The starting design is a 125-residue nanobody aimed at a Mu-like prophage FluMu gp41 family protein from Piscirickettsia, or possibly one domain of it. It sits against a mostly helical surface, making contact through its CDR2 and CDR3 loops. Every structure here, and every gain or loss in binding, is a computational estimate rather than a measurement.

Target sequence: MQKYLLKHPLHSRGKKITCVNIRRAKVADLQEARYSENKLDNIIQLVSKLCNLPTPQVLELDQEDFSKITLLIIEHLCISHGGDSHFYQELWGPCIP

Starting nanobody: QVQLVESGGGLVQTGGSLRLSCAASGRTSDLIVMGWFRQAPGKEREFVSSIVLSSGIPFYANSVKGRFTISRDNAKNTVYLQMNSLKAEDTAVYYCAASELFNPWDWSEGNFGYWGQGTQVTVSS

This is the structural model for those sequences.
Amino acid sequence: MQKYLLKHPLHSRGKKITCVNIRRAKVADLQEARYSENKLDNIIQLVSKLCNLPTPQVLELDQEDFSKITLLIIEHLCISHGGDSHFYQELWGPCIP
Amino acid sequence: QVQLVESGGGLVQTGGSLRLSCAASGRTSDLIVMGWFRQAPGKEREFVSSIVLSSGIPFYANSVKGRFTISRDNAKNTVYLQMNSLKAEDTAVYYCAASELFNPWDWSEGNFGYWGQGTQVTVSS
């Protein structure tokens, strides 16, 4: 699990969200993150699952924070799979050339 | 703000190799991704390769996978594109590009905010 401090906090239902906890991905998370032909929709779902953050709140994230969260997730997946997972080729490409 | 300067272009025979360099200067601390696009005569500019500066994670267009290798040297704020097994269809102006965002779902040119002047690569038979 990794903590990420939002540069642009979320304000939702009277609450201020300043931090997101990013859990380790399970195989089911990665399989389910391929439900659409649209890569962005799949990434939004993955972020929602791994950050335990409902999709509407993911959509409210500032682009800078969403980009950094996505980067942290991809870096973690690449380290966990030794950089050779075929799994990444359709979502993000190879981790290491 | 950020200036990108390409070098290393030139004329090479089919099957040959060439290495492009792109040096970034100015306010580079916010850059997340650098990469390469190319534009052949009469065609639209297309994505070639990109690299995440913090981790070195590379991305490639299908047309160059296995032949091109992108790398970076963060101490010099420079990225390199090693182009091997060159083909006539690789003839193009190659542009360095940089972005302050990581958008792996869309490598279109509209997602890159900084561009170099381009360097010509010509592959002759």

Residues are numbered sequentially along each chain, without an antibody numbering scheme. In the binder's CDR2, Val52 rests on the target's Leu71, Ser54 and Ser55 hydrogen-bond to its Glu75, and Ile57 lies across its Ile74, Glu75, Cys78 and Cys95. The binder's Pro58 and Phe59 reach the target's C-terminal stretch.

In CDR3, Leu101 meets the target's Gln63, while Phe102 and Pro104 both lean on the target's Thr70 and Ile74. The binder's Trp105 nestles among the target's Lys39, Leu40, Ile43 and Phe66. Each variant is compared with its parent, the best design up to that point.

How does Ser54Arg + Asn103Arg compare with the starting design? It probably outperforms it. At binder position 54, a hydrogen bond to the target's Glu75 becomes a salt bridge, and the longer side chain also lies against the target's Leu71. In CDR3, Asn103 only grazes the target's Gln63, whereas Arg103 hydrogen-bonds to it. Arginine's reach plausibly helps in both places, though the credit can't be divided. This variant becomes the parent.

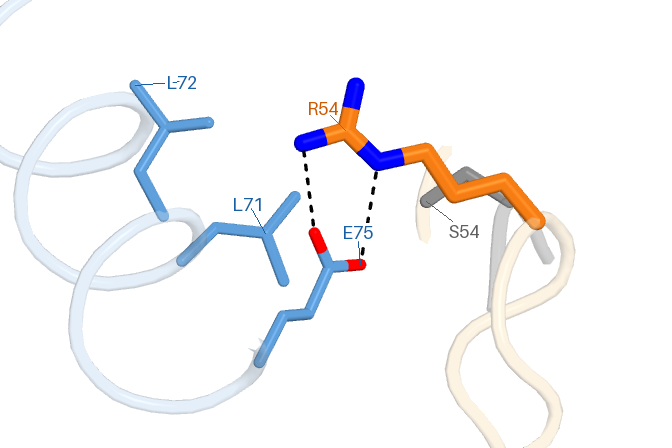
Ser54Arg beside the target's Leu71, Leu72 and Glu75, with the old side chain in gray, the new one in orange and target residues in blue. The close-ups each come from a single predicted structure, whose polar contacts are dashed; only those that persist from model to model count as bonds in the text.

Does Gly56Tyr + Ile57Tyr bind more tightly or more loosely than the parent? Far more loosely, by prediction. The parent's Gly56 has no lasting contact, and its Ile57 sits on the target's Glu75 and Cys78. The variant can't be placed reliably, so there are no new contacts to read. Two adjacent rings may be too much bulk for this CDR2 turn.

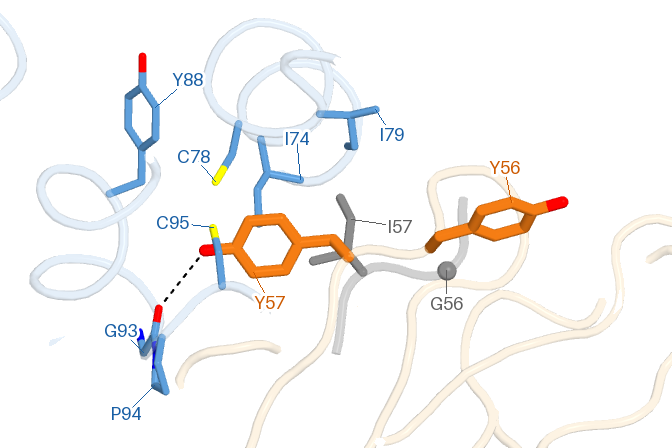
Gly56Tyr + Ile57Tyr, with target residues including Ile74, Cys78, Ile79 and Tyr88.

How does Arg54Glu + Trp105Asp alter the way the binder recognises the target? Predicted recognition worsens sharply, and no clear binding arrangement emerges. Glu54 would bring a negative charge up to the target's Glu75, where arginine forms a salt bridge. Asp105 would put a small, charged group where tryptophan covers the target's Leu40, Ile43 and Phe66. Either could account for the loss.

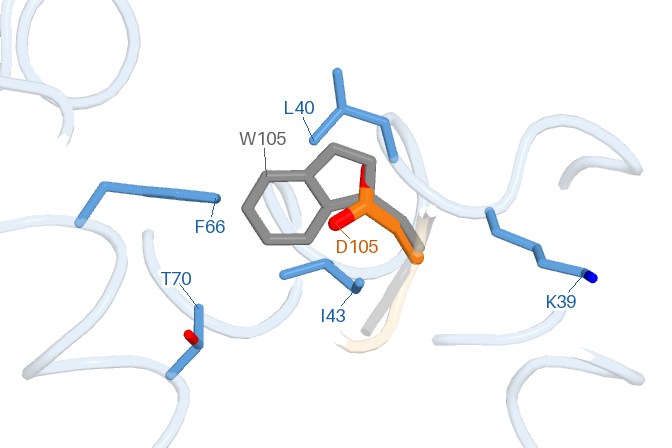
Trp105Asp among the target's Lys39, Leu40, Ile43, Phe66 and Thr70.

Does Leu101Ala + Pro104Ala improve binding? No, it is predicted to weaken it. The binder's Leu101 only brushes the target's Gln63, Glu64 and Ser67, and alanine keeps just the touch on Ser67. Ala104 still meets the target's Trp92 but loses proline's contacts with Thr70 and Ile74. That lost packing, perhaps along with proline's stiffening of the loop, is a likely cost.

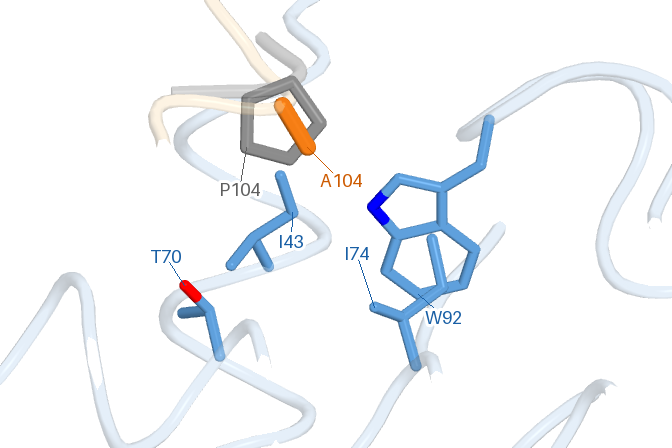
Pro104Ala with the target's Ile43, Thr70, Ile74 and Trp92.

How does Phe59Trp + Phe102Glu measure up against the parent? It probably falls far short. In the parent, Phe59 leans on the target's Trp92. The binder's Phe102 covers the target's Thr70, Leu71 and Ile74 while its backbone hydrogen-bonds to Ser67. The variant has no dependable placement. A carboxylate seems a poor fit for that largely nonpolar helix face, but the bigger ring at 59 may contribute too.

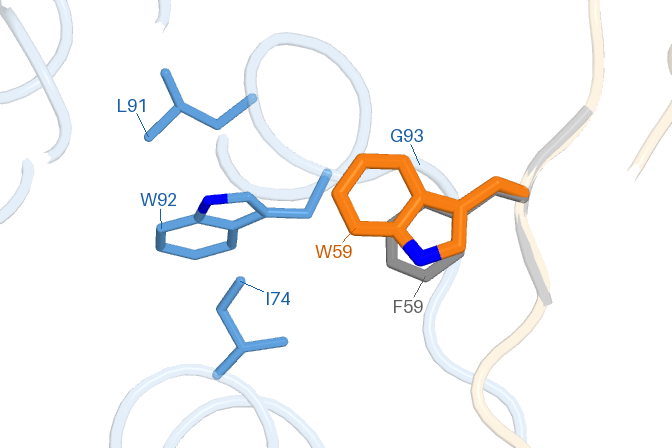
Phe59Trp, overlaid on the parent's pose, with the target's Ile74, Leu91, Trp92 and Gly93.

Would Phe102Tyr + Arg103Tyr tighten or loosen the binder's hold? The prediction is a much looser hold, with the complex left uncertain. Tyr102 adds a hydroxyl to a ring lying on the target's Leu71 and Ile74, and Tyr103 replaces the arginine bonded to the target's Gln63. Burying a hydroxyl without a partner can be costly, though the parent's contacts alone don't explain so large a drop.

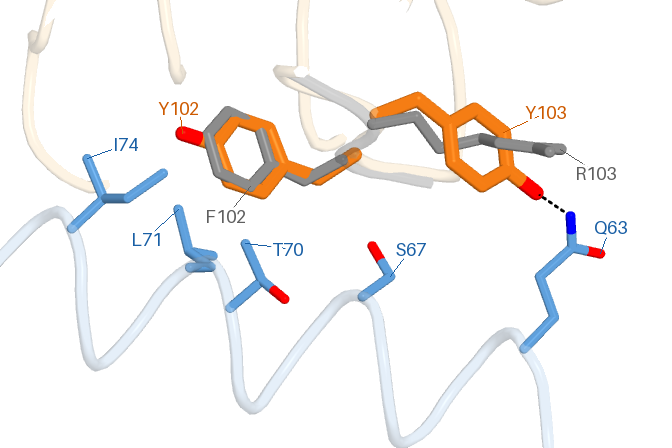
Phe102Tyr + Arg103Tyr with the target's Gln63, Ser67, Thr70, Leu71 and Ile74.

What does Arg54Tyr + Pro104Met do to recognition? It becomes much worse in the model, which finds no convincing fit. Tyrosine can't reproduce Arg54's salt bridge to the target's Glu75. Methionine swaps a rigid ring, seated on the target's Thr70, Ile74 and Trp92, for a flexible chain. Both loops change at once, so the cause stays open.

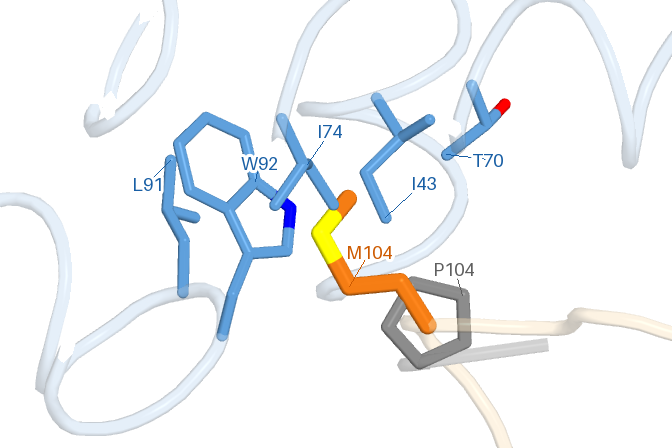
Pro104Met, overlaid on the parent's pose, with the target's Ile43, Thr70, Ile74, Leu91 and Trp92.

Is Arg54Ser + Pro104Phe an improvement? No, computed binding is far weaker. The binder gives up its salt bridge to the target's Glu75 and sets a large ring where proline meets the target's Thr70, Ile74 and Trp92. Phenylalanine looks reasonable for such hydrophobic neighbours, but without a trustworthy structure there is no telling where it goes.

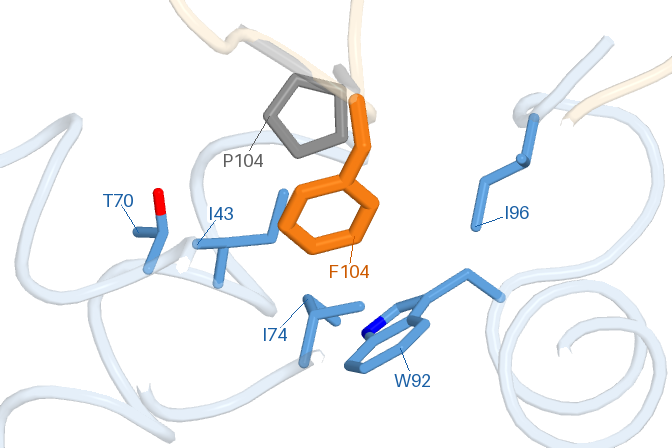
Pro104Phe with the target's Ile43, Thr70, Ile74, Trp92 and Ile96.

Where does Phe59Gln + Leu101Arg stand relative to the parent? Probably far behind, and the model can't settle how it docks. Glutamine takes away the aromatic ring that rests on the target's Trp92. Arginine at 101 might be expected to suit the target's nearby Glu64, which leucine only skims, but no such benefit shows in this pairing.

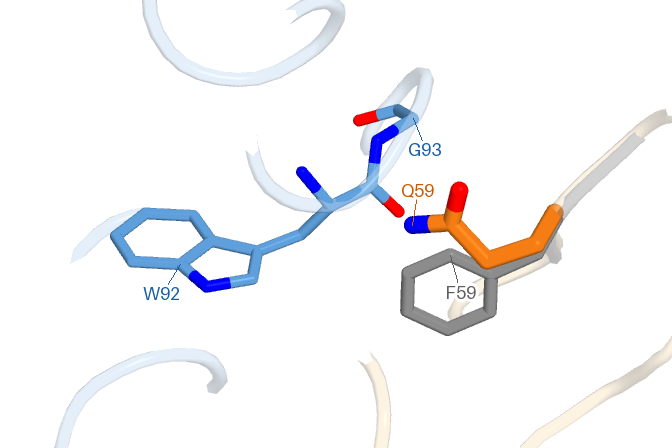
Phe59Gln, overlaid on the parent's pose, beside the target's Trp92 and Gly93.

Does Pro104Trp + Trp105Phe hold the target more tightly or more loosely? Much more loosely, according to the prediction, and in no well-defined orientation. The largest side chain replaces proline over the target's Thr70 and Ile74, while a smaller ring takes over the patch formed by its Lys39, Leu40, Ile43 and Phe66. The result suggests that shape matters here as well as aromatic character.

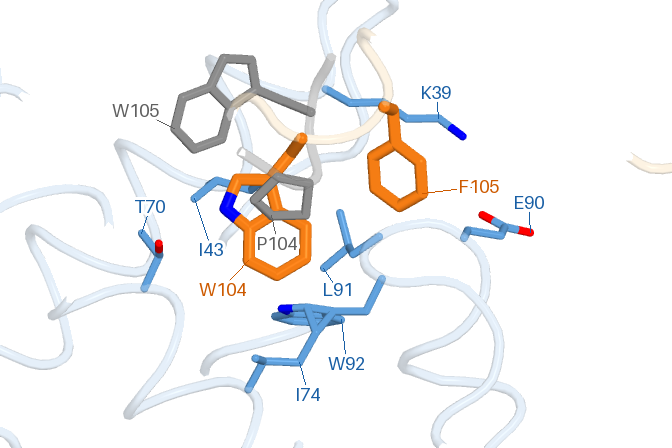
Pro104Trp + Trp105Phe, with target residues including Lys39, Ile43, Thr70, Ile74 and Trp92.

How does Arg54Ser + Arg103Phe change recognition? It is predicted to worsen. Ser54 hydrogen-bonds to the target's Glu75 but loses the salt bridge and the contact with Leu71. Phe103 rests against the target's Gln63 instead of bonding to it, and the binder's Leu101 gains packing on the target's Glu64. The added packing apparently doesn't repay what the arginines provide. Since this variant still docks with serine at 54, that mutation alone is unlikely to explain the much larger loss with Arg54Ser + Pro104Phe.

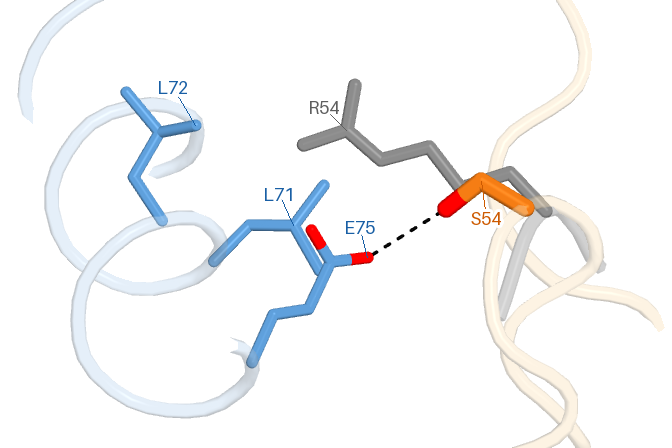
Arg54Ser beside the target's Leu71, Leu72 and Glu75.

Does Arg103Met + Pro104Tyr improve binding? Yes, the predicted gain is large. Met103 gives up the hydrogen bond to the target's Gln63 and hardly reaches it. Tyr104 keeps proline's contacts with the target's Thr70 and Ile74, leaves Trp92, and extends to Lys39, Ile43 and Ile96. The binder shifts, adding packing between its Arg54 and the target's Glu75, and between its Trp105 and the target's Thr70.

Tyrosine's broad reach is the likeliest explanation, but bulk alone isn't enough, since the variants with methionine, phenylalanine or tryptophan at 104 all fare badly. Its particular shape and hydroxyl may matter, or it may need Met103 next door. This variant is the new parent.

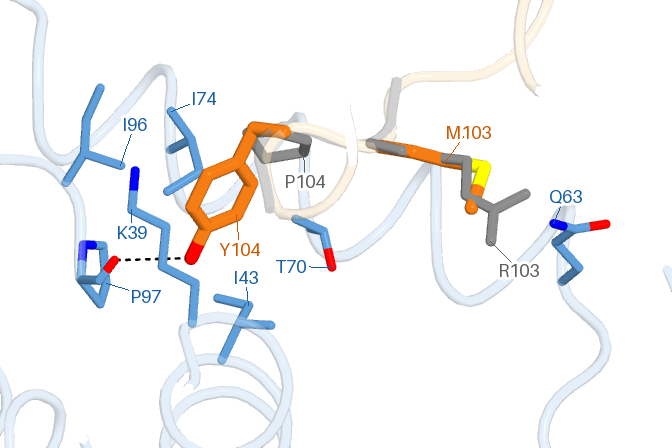
Arg103Met + Pro104Tyr with the target's Lys39, Ile43, Gln63, Thr70, Ile74, Ile96 and Pro97.

How does Arg54Lys + Leu101Gln fare against this parent? It probably does far worse, and its position on the target is unresolved. Lysine keeps the positive charge but lacks the flat guanidinium group that arginine offers the target's Glu75. Glutamine replaces a leucine that now sits firmly on the target's Gln63, Glu64 and Ser67. Either modest change might upset the fit.

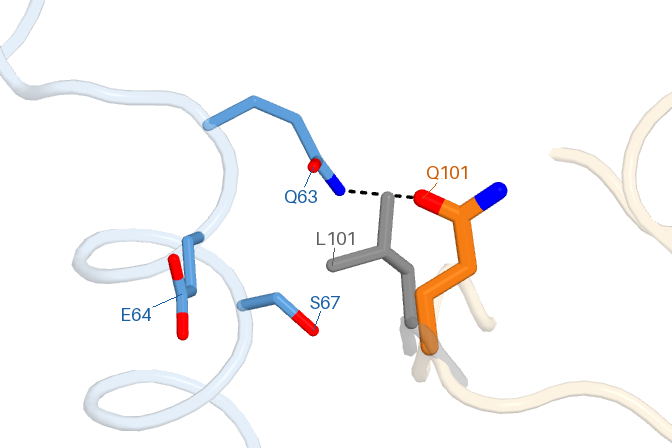
Leu101Gln with the target's Gln63, Glu64 and Ser67.

Is binding tighter or looser with Gly56Tyr + Tyr104Lys? Far looser, the model suggests, with no credible complex. Lysine removes the ring spanning the target's Ile43, Ile74 and Ile96, and would bring a positive charge near its Lys39. Tyrosine at the binder's otherwise uninvolved position 56 appears in a second heavy loss, though again not on its own.

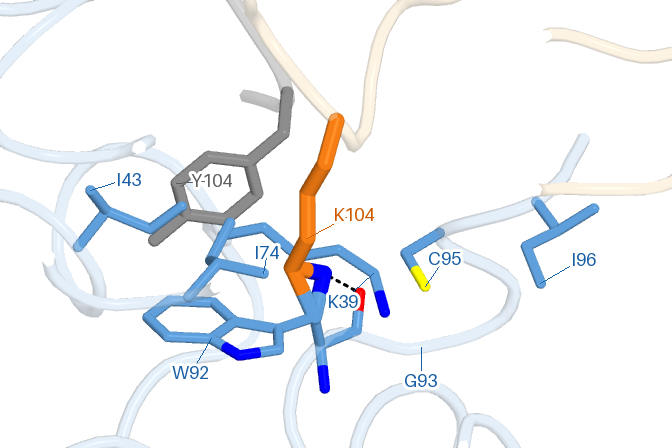
Tyr104Lys, with target residues including Lys39, Ile43, Ile74 and Ile96.

What happens to recognition with Arg54Gly + Gly56Ile? It declines in the prediction. Gly54 loses arginine's hold on the target's Leu71 and Glu75, while Ile56 finds a new contact at the target's Gly82. As the binder shifts, its Pro58 and Tyr60 pick up the target's Trp92 and Gln89, respectively. Its Ile57 lets go of the target's Cys78, and its Tyr104 of Thr70. These gains at the edge seem not to replace the grip on the helix.

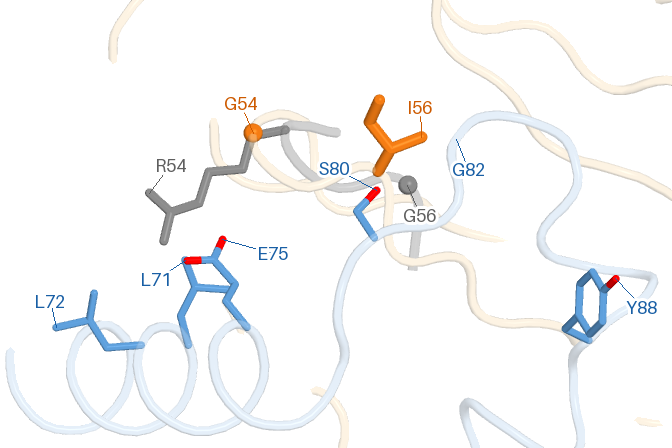
Arg54Gly + Gly56Ile, with target residues including Leu71, Glu75 and Gly82.

Does Ile51Gln + Ser55Ala strengthen binding? No, it is expected to weaken it greatly, and the docking becomes ambiguous. Alanine lacks the hydroxyl with which Ser55 can hydrogen-bond to the target's Glu75. The binder's Ile51 has no regular target contact, so any harm from glutamine may be indirect, perhaps by disturbing the base of CDR2.

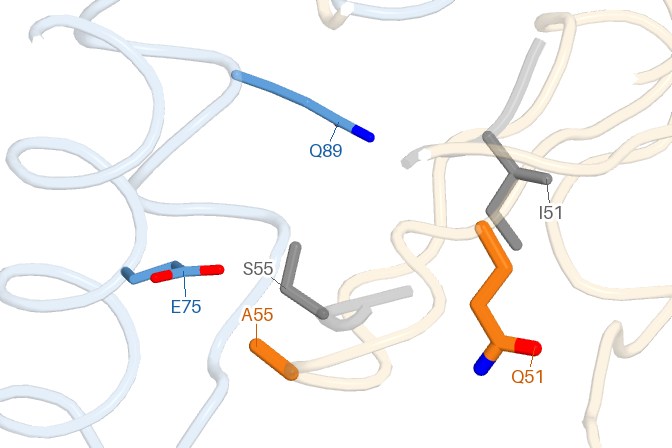
Ile51Gln + Ser55Ala with the target's Glu75 and Gln89.

The best design overall is the Arg103Met + Pro104Tyr variant, which differs from the start by Ser54Arg + Asn103Met + Pro104Tyr. It is predicted to bind far better than the starting nanobody, with a well-defined modelled interface.

Final nanobody: QVQLVESGGGLVQTGGSLRLSCAASGRTSDLIVMGWFRQAPGKEREFVSSIVLRSGIPFYANSVKGRFTISRDNAKNTVYLQMNSLKAEDTAVYYCAASELFMYWDWSEGNFGYWGQGTQVTVSS

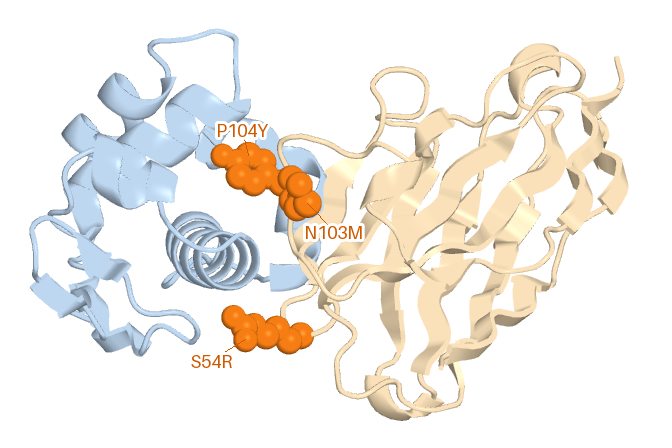
The whole final complex, with the target in pale blue, the binder in pale orange and the side chains that differ from the start as orange spheres.

So what does this target want? The predictions favor a broad aromatic surface on CDR3. That means Phe102 over the target's Thr70, Leu71 and Ile74, Tyr104 reaching from its Lys39 and Ile43 to Ile96, and Trp105 against its Leu40, Ile43 and Phe66. Leucine at 101 covers the edge by the target's Gln63 and Glu64, and position 103 can do without a hydrogen bond, at least as methionine beside Tyr104.

On CDR2, they favor arginine at 54 and serine at 55, both engaging the target's Glu75. Hydrophobic residues flank them, with Val52 on the target's Leu71, Ile57 on its Cys78 and Ile79, and Phe59 on its Ile96. The binder's Pro58 and the backbone of its framework Ile70 meet the target's Gln89.

They argue against charges at binder positions 102, 104 and 105, an acid facing the target's Glu75, bulky rings at 56 and 57, and treating aromatic residues as interchangeable. Because every variant carries a pair of mutations, these preferences are firmer for the combinations than for any single residue.